# Nanobody edits against a ribonuclease P protein

The target is the ribonuclease P protein component from Lewinellaceae.

Target sequence: MSFKLHNGERLKSRKEIGRLFSRKSKSATSYPIRAVYGWAGEPRSEFPVQVTFVVPKRRFKRAVDRNRIKRLMREAYRLHKDELALPQVPGDGEQLAVLFMYTGKEEMDFSYLERKMVKVLKGIKG

Starting nanobody, numbered sequentially along the chain: QVQLQESGGGLVQAGGSLRLSCTTSGFISDLSVMSWFRQAPGEEREFVGEIILVIDYTRYADSVKGRFTISRDNAKNTFYLQMNSLKTEDTAVYYCARGDLLSPGTPLGNYDPWGQGTQVTVSS

Co-folded model of the target and the binder:
């Protein structure tokens, strides 16, 4: 339960995802993972953070490959999401939105991705 | 080196429509933003709209929202700007540009390459 990625933690709004690609958004990177993040204008769930995962279609043409990479990133996030230092979230009721992009040229094993996810999470706000 | 080429500009009466094309000389990574800018004489270059490829999401400046639409044809390596209900204040040179989502800094400051531009003139 505590390590499950609850549906309320999932960033689904395309409008909010689009806002992450603006001058005001921040990023944290540890190859092959880049996080783009910013604060939602209005909370969409009770959870302090909503996340989504993307894998480029043009580099990974098969959906099964993209879905496997997303699953590995989601698993790494799920296991280490408490590395995200949220006590410094501005104002109660605001919600952090994070998009994780896979920037790798090939699939990586889980232990490697896990280490890089931890580094990315520590870099958010930082 | 990817190159961008705009086409489809011209003279049109107010209320009319034009479709601009931005053809790329090669592969554009999904980690890119493809953007349209415009510049009227004596003015600074202004953002018109863009498509964020990795999430297939378009957004527009308020001055053109509802009138302009961005689309793409991956088979033709082409991005389009459909401009409807044109106004005289839409007169400008229009540029397409590529932003790299992996580059540090703001998206506006990290566009490379730029096209050479295509003139759109809207007469009253």
């Amino acid at each position: 339960m505590s390590f499950k990625l609850h549906n309320g933690e999932r960033l689904k709004s395309r409008k909010e995802i689009g806002r992450l690609f603006s001058r005001k958004s921040k990023s944290a990177t540890s190859y092959p993972i880049r996080a783009v993040y910013g604060w939602a204008g209005e909370p969409r769930s009770e959870f302090p953070v909503q996340v989504t995962f993307v894998v480029p279609k043009r580099r990974f043409k098969r959906a099964v490959d993209r879905n496997r990479i997303k699953r590995l990133m989601r698993e790494a996030y799920r296991l280490h999401k408490d590395e995200l230092a949220l006590p410094q979230v501005p104002g109660d009721g605001e919600q952090l939105a994070v998009l994780f992009m896979y920037t790798g040229k090939e699939e990586m094993d889980f232990s490697y991705l896990e280490r890089k996810m931890v580094k990315v999470l520590k870099g958010i706000k930082g | 080196q990817v190159q961008l080429q705009e086409s489809g500009g011209g003279l049109v009466q107010a209320g009319g429509s034009l479709r601009l094309s931005c053809t790329t000389s090669g592969f554009i990574s999904d980690l890119s933003v493809m953007s349209w800018f415009r510049q009227a004489p004596g003015e600074e270059r202004e953002f018109v709209g863009e498509i964020i490829l990795v999430i297939d999401y378009t957004r527009y400046a308020d001055s053109v929202k509802g009138r302009f639409t961005i689309s793409r044809d991956n088979a033709k390596n082409t991005f389009y700007l459909q401009m409807n209900s044109l106004k005289t204040e839409d007169t400008a040179v229009y540029y397409c540009a590529r932003g790299d989502l992996l580059s540090p800094g703001t998206p506006l400051g990290n566009y490379d390459p730029w096209g050479q531009g295509t003139q759109v003139t809207v007469s009253s």

All structures and binding effects described here are computed, and none is measured.

## I55->L + D56->E

I55->L + D56->E scores far below the starting design, which remains the baseline. Both original residues hydrogen-bond to target R14 through their backbones, and I55 rests against target I17 and F21. The candidate has no reliable pose, so why such conservative edits cost so much is unclear.

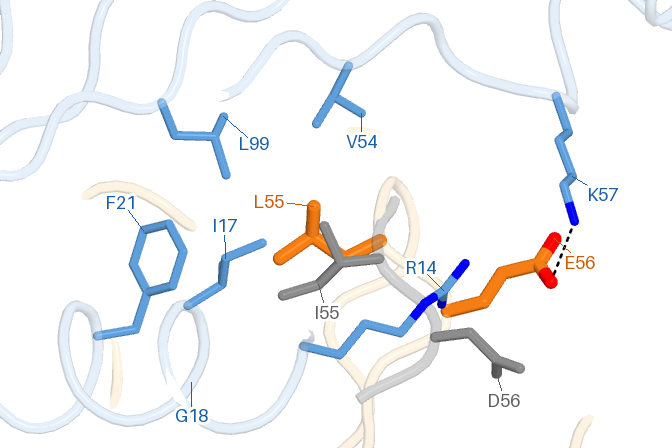
I55->L + D56->E near target R14, I17 and F21, with old side chains gray, new ones orange and target residues blue. Only one of the repeated predictions is pictured each time, with dashes for its possible hydrogen bonds; the discussion ignores those that don't recur across predictions.

## V54->I + P107->F

V54->I + P107->F is predicted to bind better and becomes the baseline. Binder V54 meets only target V54, whereas the larger isoleucine also reaches target F21 and P56. P107 grazes target S22, and F107 makes no lasting contact. Fuller hydrophobic packing at 54 is a plausible explanation, although the edits are not separated.

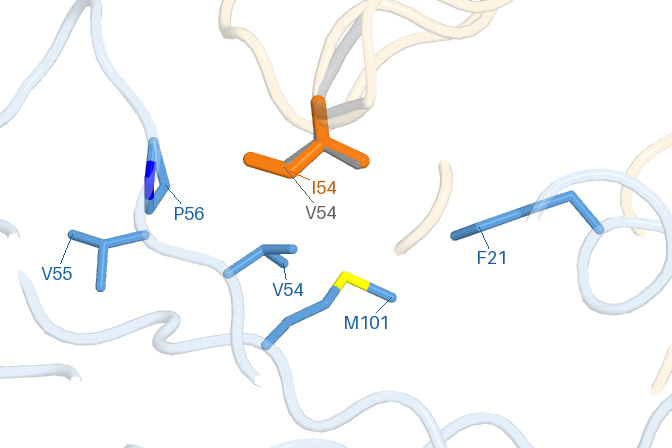
V54->I beside target F21, V54 and P56.

## D30->W + Y57->P

Predicted binding is far weaker with D30->W + Y57->P, and the complex cannot be modelled reliably. In the baseline, D30 hydrogen-bonds to the backbone of target K57 and R58, while Y57 lies against target R14 and G18. Tryptophan cannot accept those bonds, and proline removes an aromatic face, so either could be responsible.

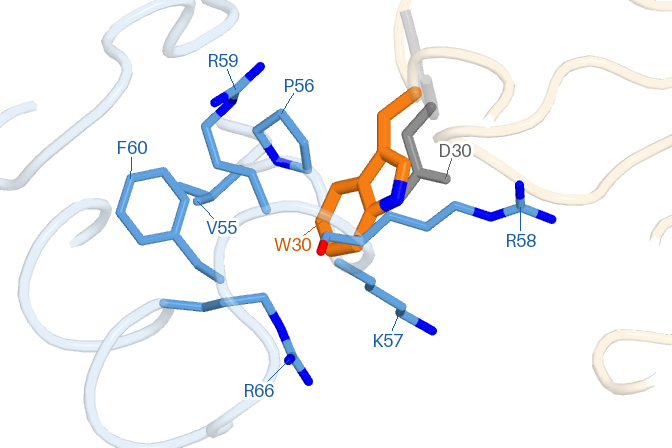
D30->W overlaid on the baseline pose, near target P56, K57 and R58.

## L101->H

L101->H alone scores far below the baseline. Leucine's packing against target F21 disappears, while H101 gains a backbone hydrogen bond to target R34 and binder I52 meets target G18. These gains apparently cannot replace a nonpolar side chain against the phenyl ring.

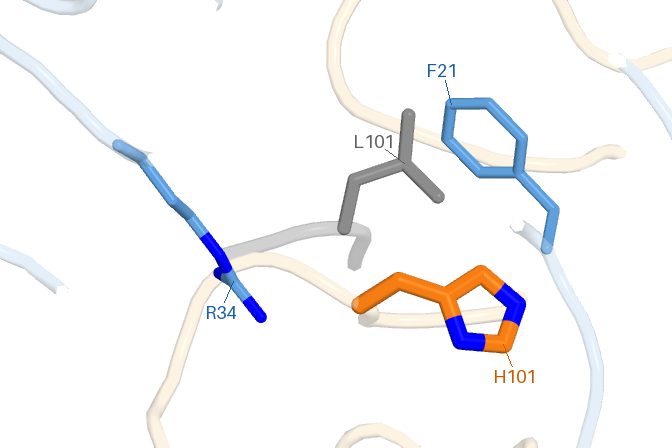
L101->H with target F21 and R34.

## I55->Y + Y57->R

I55->Y + Y57->R is predicted to bind much worse and yields no dependable pose. Tyrosine may be too bulky for the place I55 occupies against target I17 and F21. Arginine at 57 would also put positive charge where the old ring touches target R14.

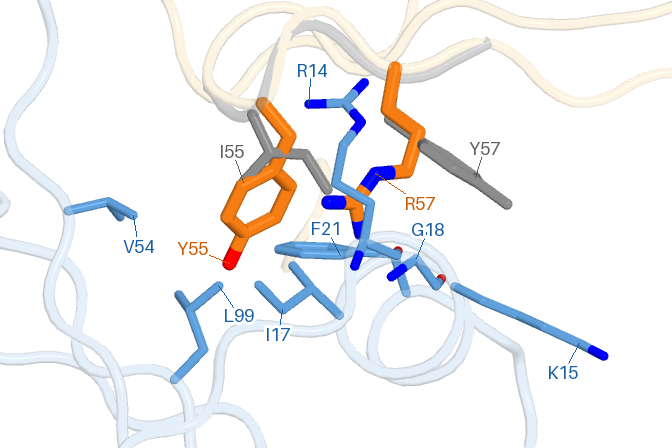
I55->Y + Y57->R overlaid on the baseline pose, near target R14, K15, I17 and F21.

## I54->V + L101->Q

With I54->V + L101->Q, the candidate scores far below the baseline, and its placement is uncertain. Both original side chains touch target F21. Shortening one and making the other polar probably weakens the hydrophobic cluster around that ring.

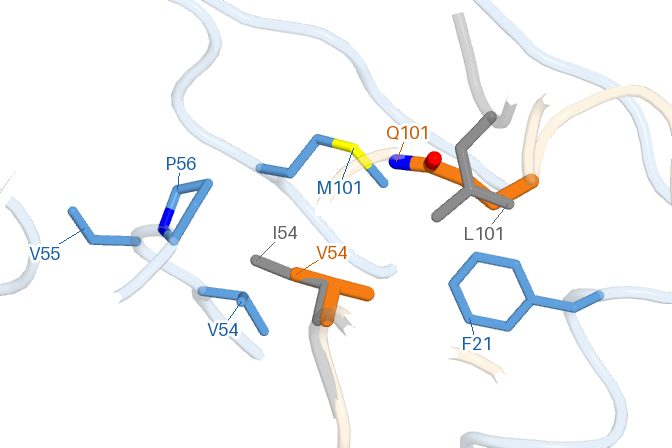
I54->V + L101->Q near target F21, V54, P56 and M101.

## Y57->F + L108->N

Y57->F + L108->N scores about level with the baseline and is not kept. Phenylalanine preserves the packing against target R14 and G18, suggesting that the hydroxyl matters little. N108 reaches target R23 where leucine has no stable contact, but binder I55 loses its backbone bond to target R14.

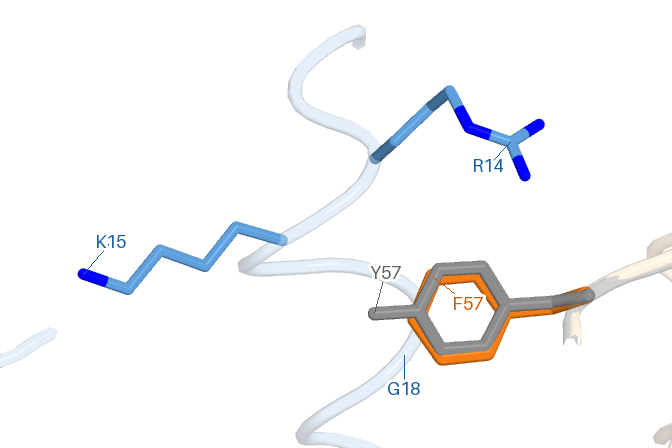
Y57->F beside target R14, K15 and G18.

## D30->R + L108->E

D30->R + L108->E is predicted to bind far more weakly, with no trustworthy pose. L108 has no persistent contact to lose, whereas D30 bonds to the backbone of target K57 and R58. Reversing the charge beside this basic loop is a likely cause, though E108 may contribute.

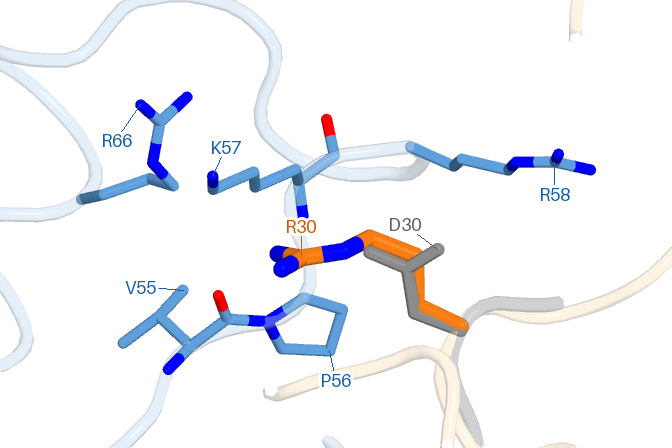
D30->R overlaid on the baseline pose, near target K57, R58 and R66.

## D30->G

On its own, D30->G scores below the baseline. Glycine only brushes target P56 and R58, and the hydrogen bonds to the target K57 and R58 backbone vanish. This supports a role for the carboxylate in holding the loop, although added flexibility could also matter.

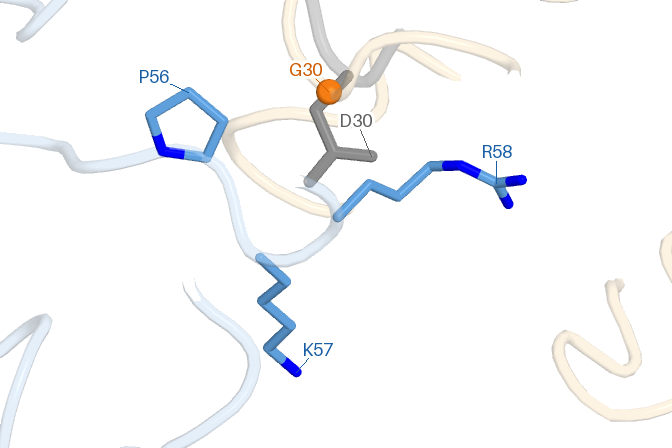
D30->G with target P56, K57 and R58.

## D30->E + L101->W

Predicted binding is essentially unchanged by D30->E + L101->W, so the baseline stays. Glutamate retains the bonds to the target K57 and R58 backbone. Tryptophan still covers target F21 and adds a backbone bond to target R34.

Elsewhere, binder V33 and I52 gain packing, while I28, I55 and Y57 lose contacts with target R58, F21 and G18, respectively. The gains and losses may cancel.

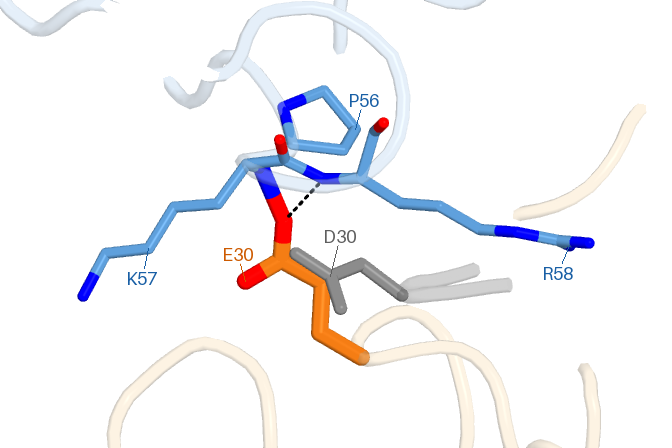
D30->E beside target P56, K57 and R58.

## I54->V + L108->E

I54->V + L108->E is predicted to bind worse. Valine keeps its contact with target P56 but no longer reaches target F21 or V54, while E108 newly meets target R23. The result is consistent with isoleucine filling the hydrophobic patch better, without excluding a cost from glutamate.

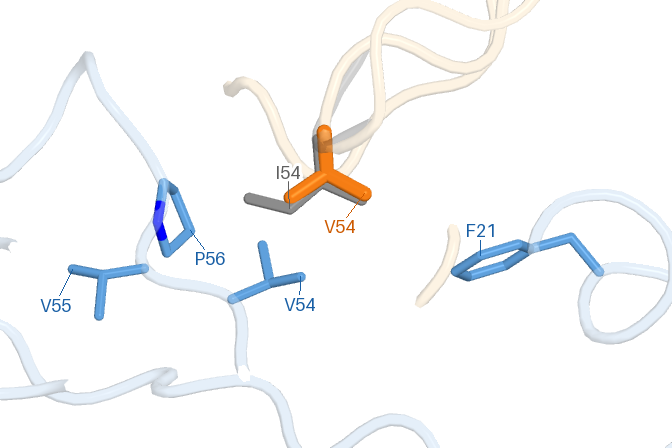
I54->V near target F21, V54 and P56.

## L31->S + S103->Y

The candidate carrying L31->S + S103->Y scores far below the baseline and cannot be placed with confidence. L31 only skims target P56, M101 and T103, and S103 has no stable partner. These sparse contacts do not explain so large a drop.

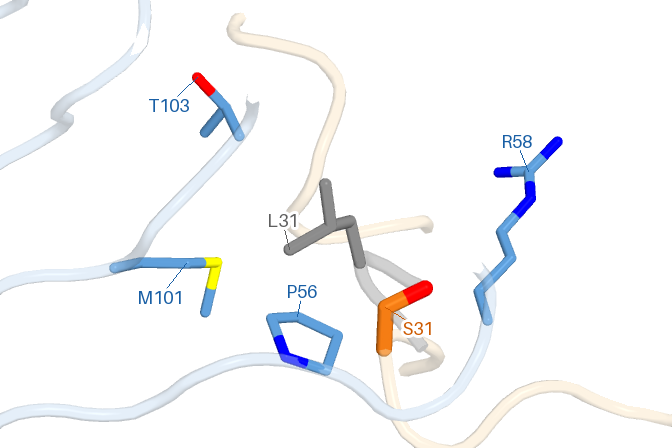
L31->S with target P56, R58, M101 and T103.

## Y57->W + L101->F

Much weaker binding is predicted for Y57->W + L101->F. The new rings keep the old partners, target R14 and G18 for W57 and target F21 for F101. However, binder I55 and D56 lose their backbone bonds to target R14, and I55 leaves target F21. The added bulk may displace this stretch of CDR2, outweighing a new backbone bond between binder G105 and target S27.

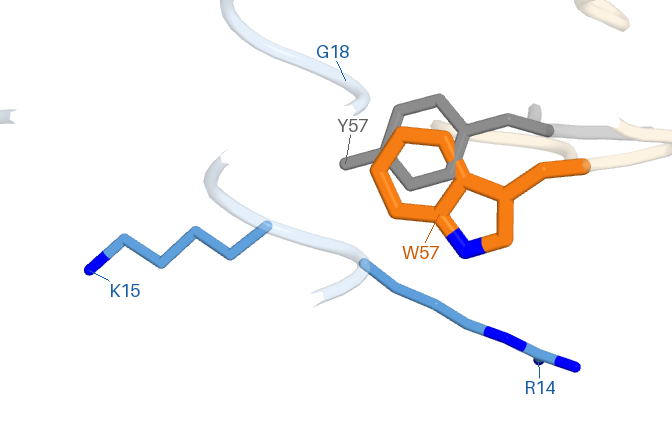
Y57->W beside target R14, K15 and G18.

## T106->D + L108->G

T106->D + L108->G scores below the baseline. Neither position holds the target steadily before or after, and binder D30 even gains packing against target K57. The contacts offer no explanation, though glycine might loosen CDR3.

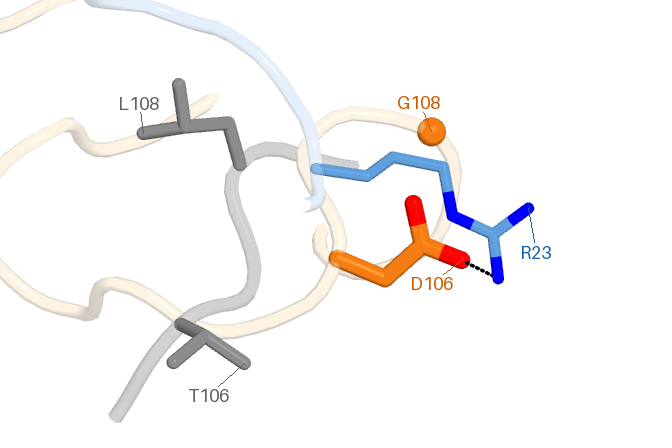
T106->D + L108->G near target R23, with the old binder overlaid on the new pose.

## Y57->W + G109->Y

Y57->W + G109->Y is predicted to bind more tightly, and both edits enter the baseline. W57 adds target K15 to the existing contacts with target R14 and G18. Where glycine has no lasting contact, Y109 lies against target R23, bonds to it through its own backbone, and hydrogen-bonds to the target F21 backbone. Binder L101 and L108 also gain packing against target M101 and V36, respectively.

Aromatic faces suit the long side chains of lysine and arginine, so both edits could help. Since W57 also appears in the much weaker pairing with F101, it does not ensure a gain.

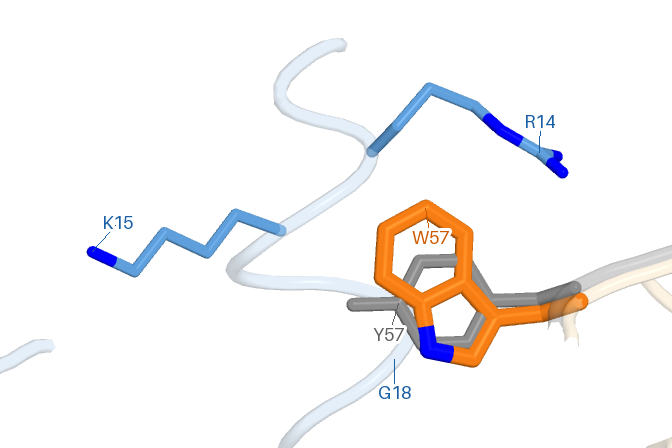
Y57->W with target R14, K15 and G18.

## I55->M + L108->Q

I55->M + L108->Q is predicted to bind worse than the new baseline. Methionine keeps target F21 and trades target I17 for V54, but the backbone bonds from binder 55 and 56 to target R14 are lost. W57 shifts from target K15 and G18 to I17, and binder T58 picks up a bond to target R14.

L108 by now touches target F21, R23 and V36 and shares a backbone bond with R23, whereas glutamine retains only the R23 packing. Either disruption could account for the decline.

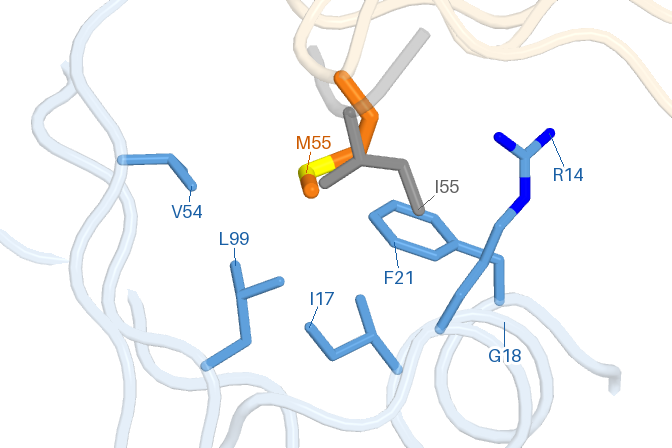
I55->M among target R14, I17, F21 and V54.

## F107->P

F107->P, which restores the starting residue, scores above the baseline and is carried forward. Both side chains rest against target R23, but with proline the backbones of binder G105 and L108 gain hydrogen bonds to target R34. Proline probably shapes CDR3 to present those groups. This also hints that the earlier gain from V54->I + P107->F comes from isoleucine.

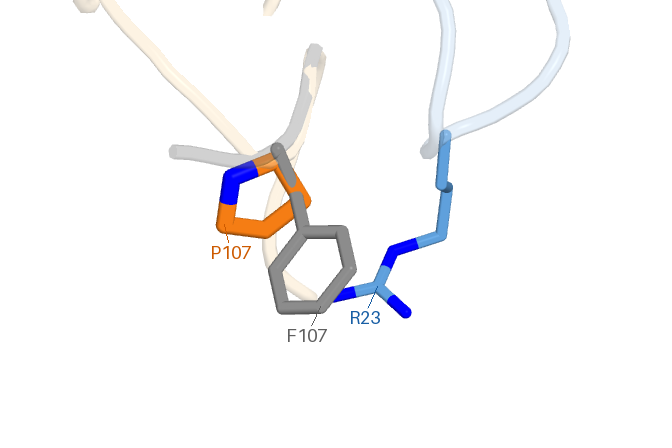
F107->P beside target R23.

## N110->Y

N110->Y leaves predicted binding about the same and is not adopted. Asparagine's hydrogen bond to target R23 gives way to a glancing contact, and binder N77 loses its bond to target R58. Neither bond appears decisive.

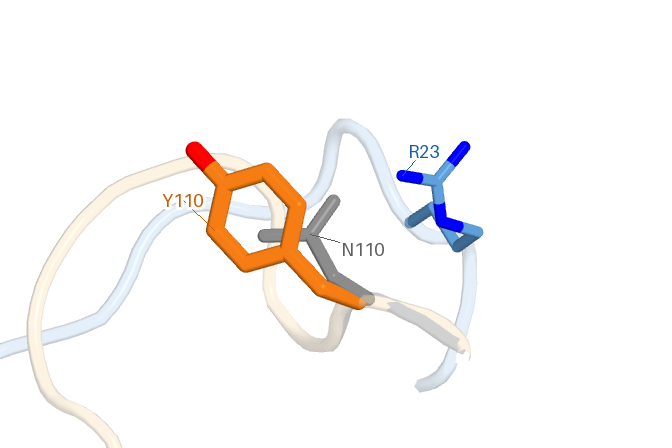
N110->Y beside target R23.

## V54->I + Y57->W + G109->Y

The best design overall carries V54->I + Y57->W + G109->Y. It is predicted to bind far better than the start, with a confidently modelled interface.

Final sequence: QVQLQESGGGLVQAGGSLRLSCTTSGFISDLSVMSWFRQAPGEEREFVGEIILIIDWTRYADSVKGRFTISRDNAKNTFYLQMNSLKTEDTAVYYCARGDLLSPGTPLYNYDPWGQGTQVTVSS

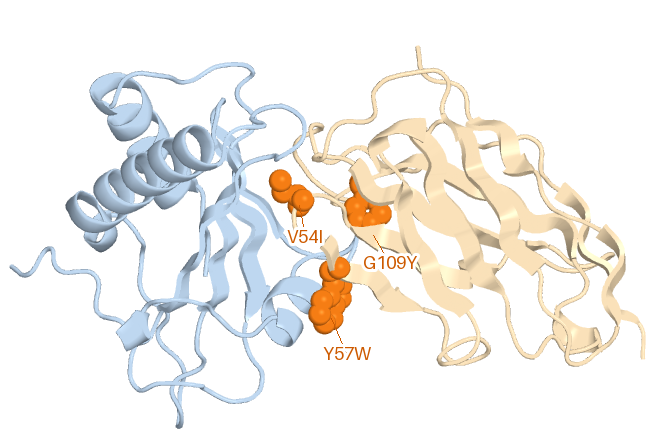
The final complex, with the target pale blue, the binder pale orange and side chains that differ from the start as orange spheres.

The predictions favor a hydrophobic center around target F21, built from binder I52, I54, I55, L101 and L108. Isoleucine is the preferred residue at 54 and 55, although the evidence comes from paired edits. Leucine suits 101, with tryptophan tolerated in one pairing.

Around this center, the target's basic residues favor aromatic faces and hydrogen-bond acceptors. The binder fares best with an acidic side chain at 30 for the target K57 and R58 backbone, an aromatic at 57 against target R14, and tyrosine at 109 against target R23. Proline at 107 appears to support backbone bonding to target R34.

The predictions argue against removing the acid at 30, placing histidine or glutamine at 101, and combining edits that pull the CDR2 backbone at both 55 and 56 away from target R14. Lightly contacting positions also call for care, since paired edits there can sharply weaken predicted binding.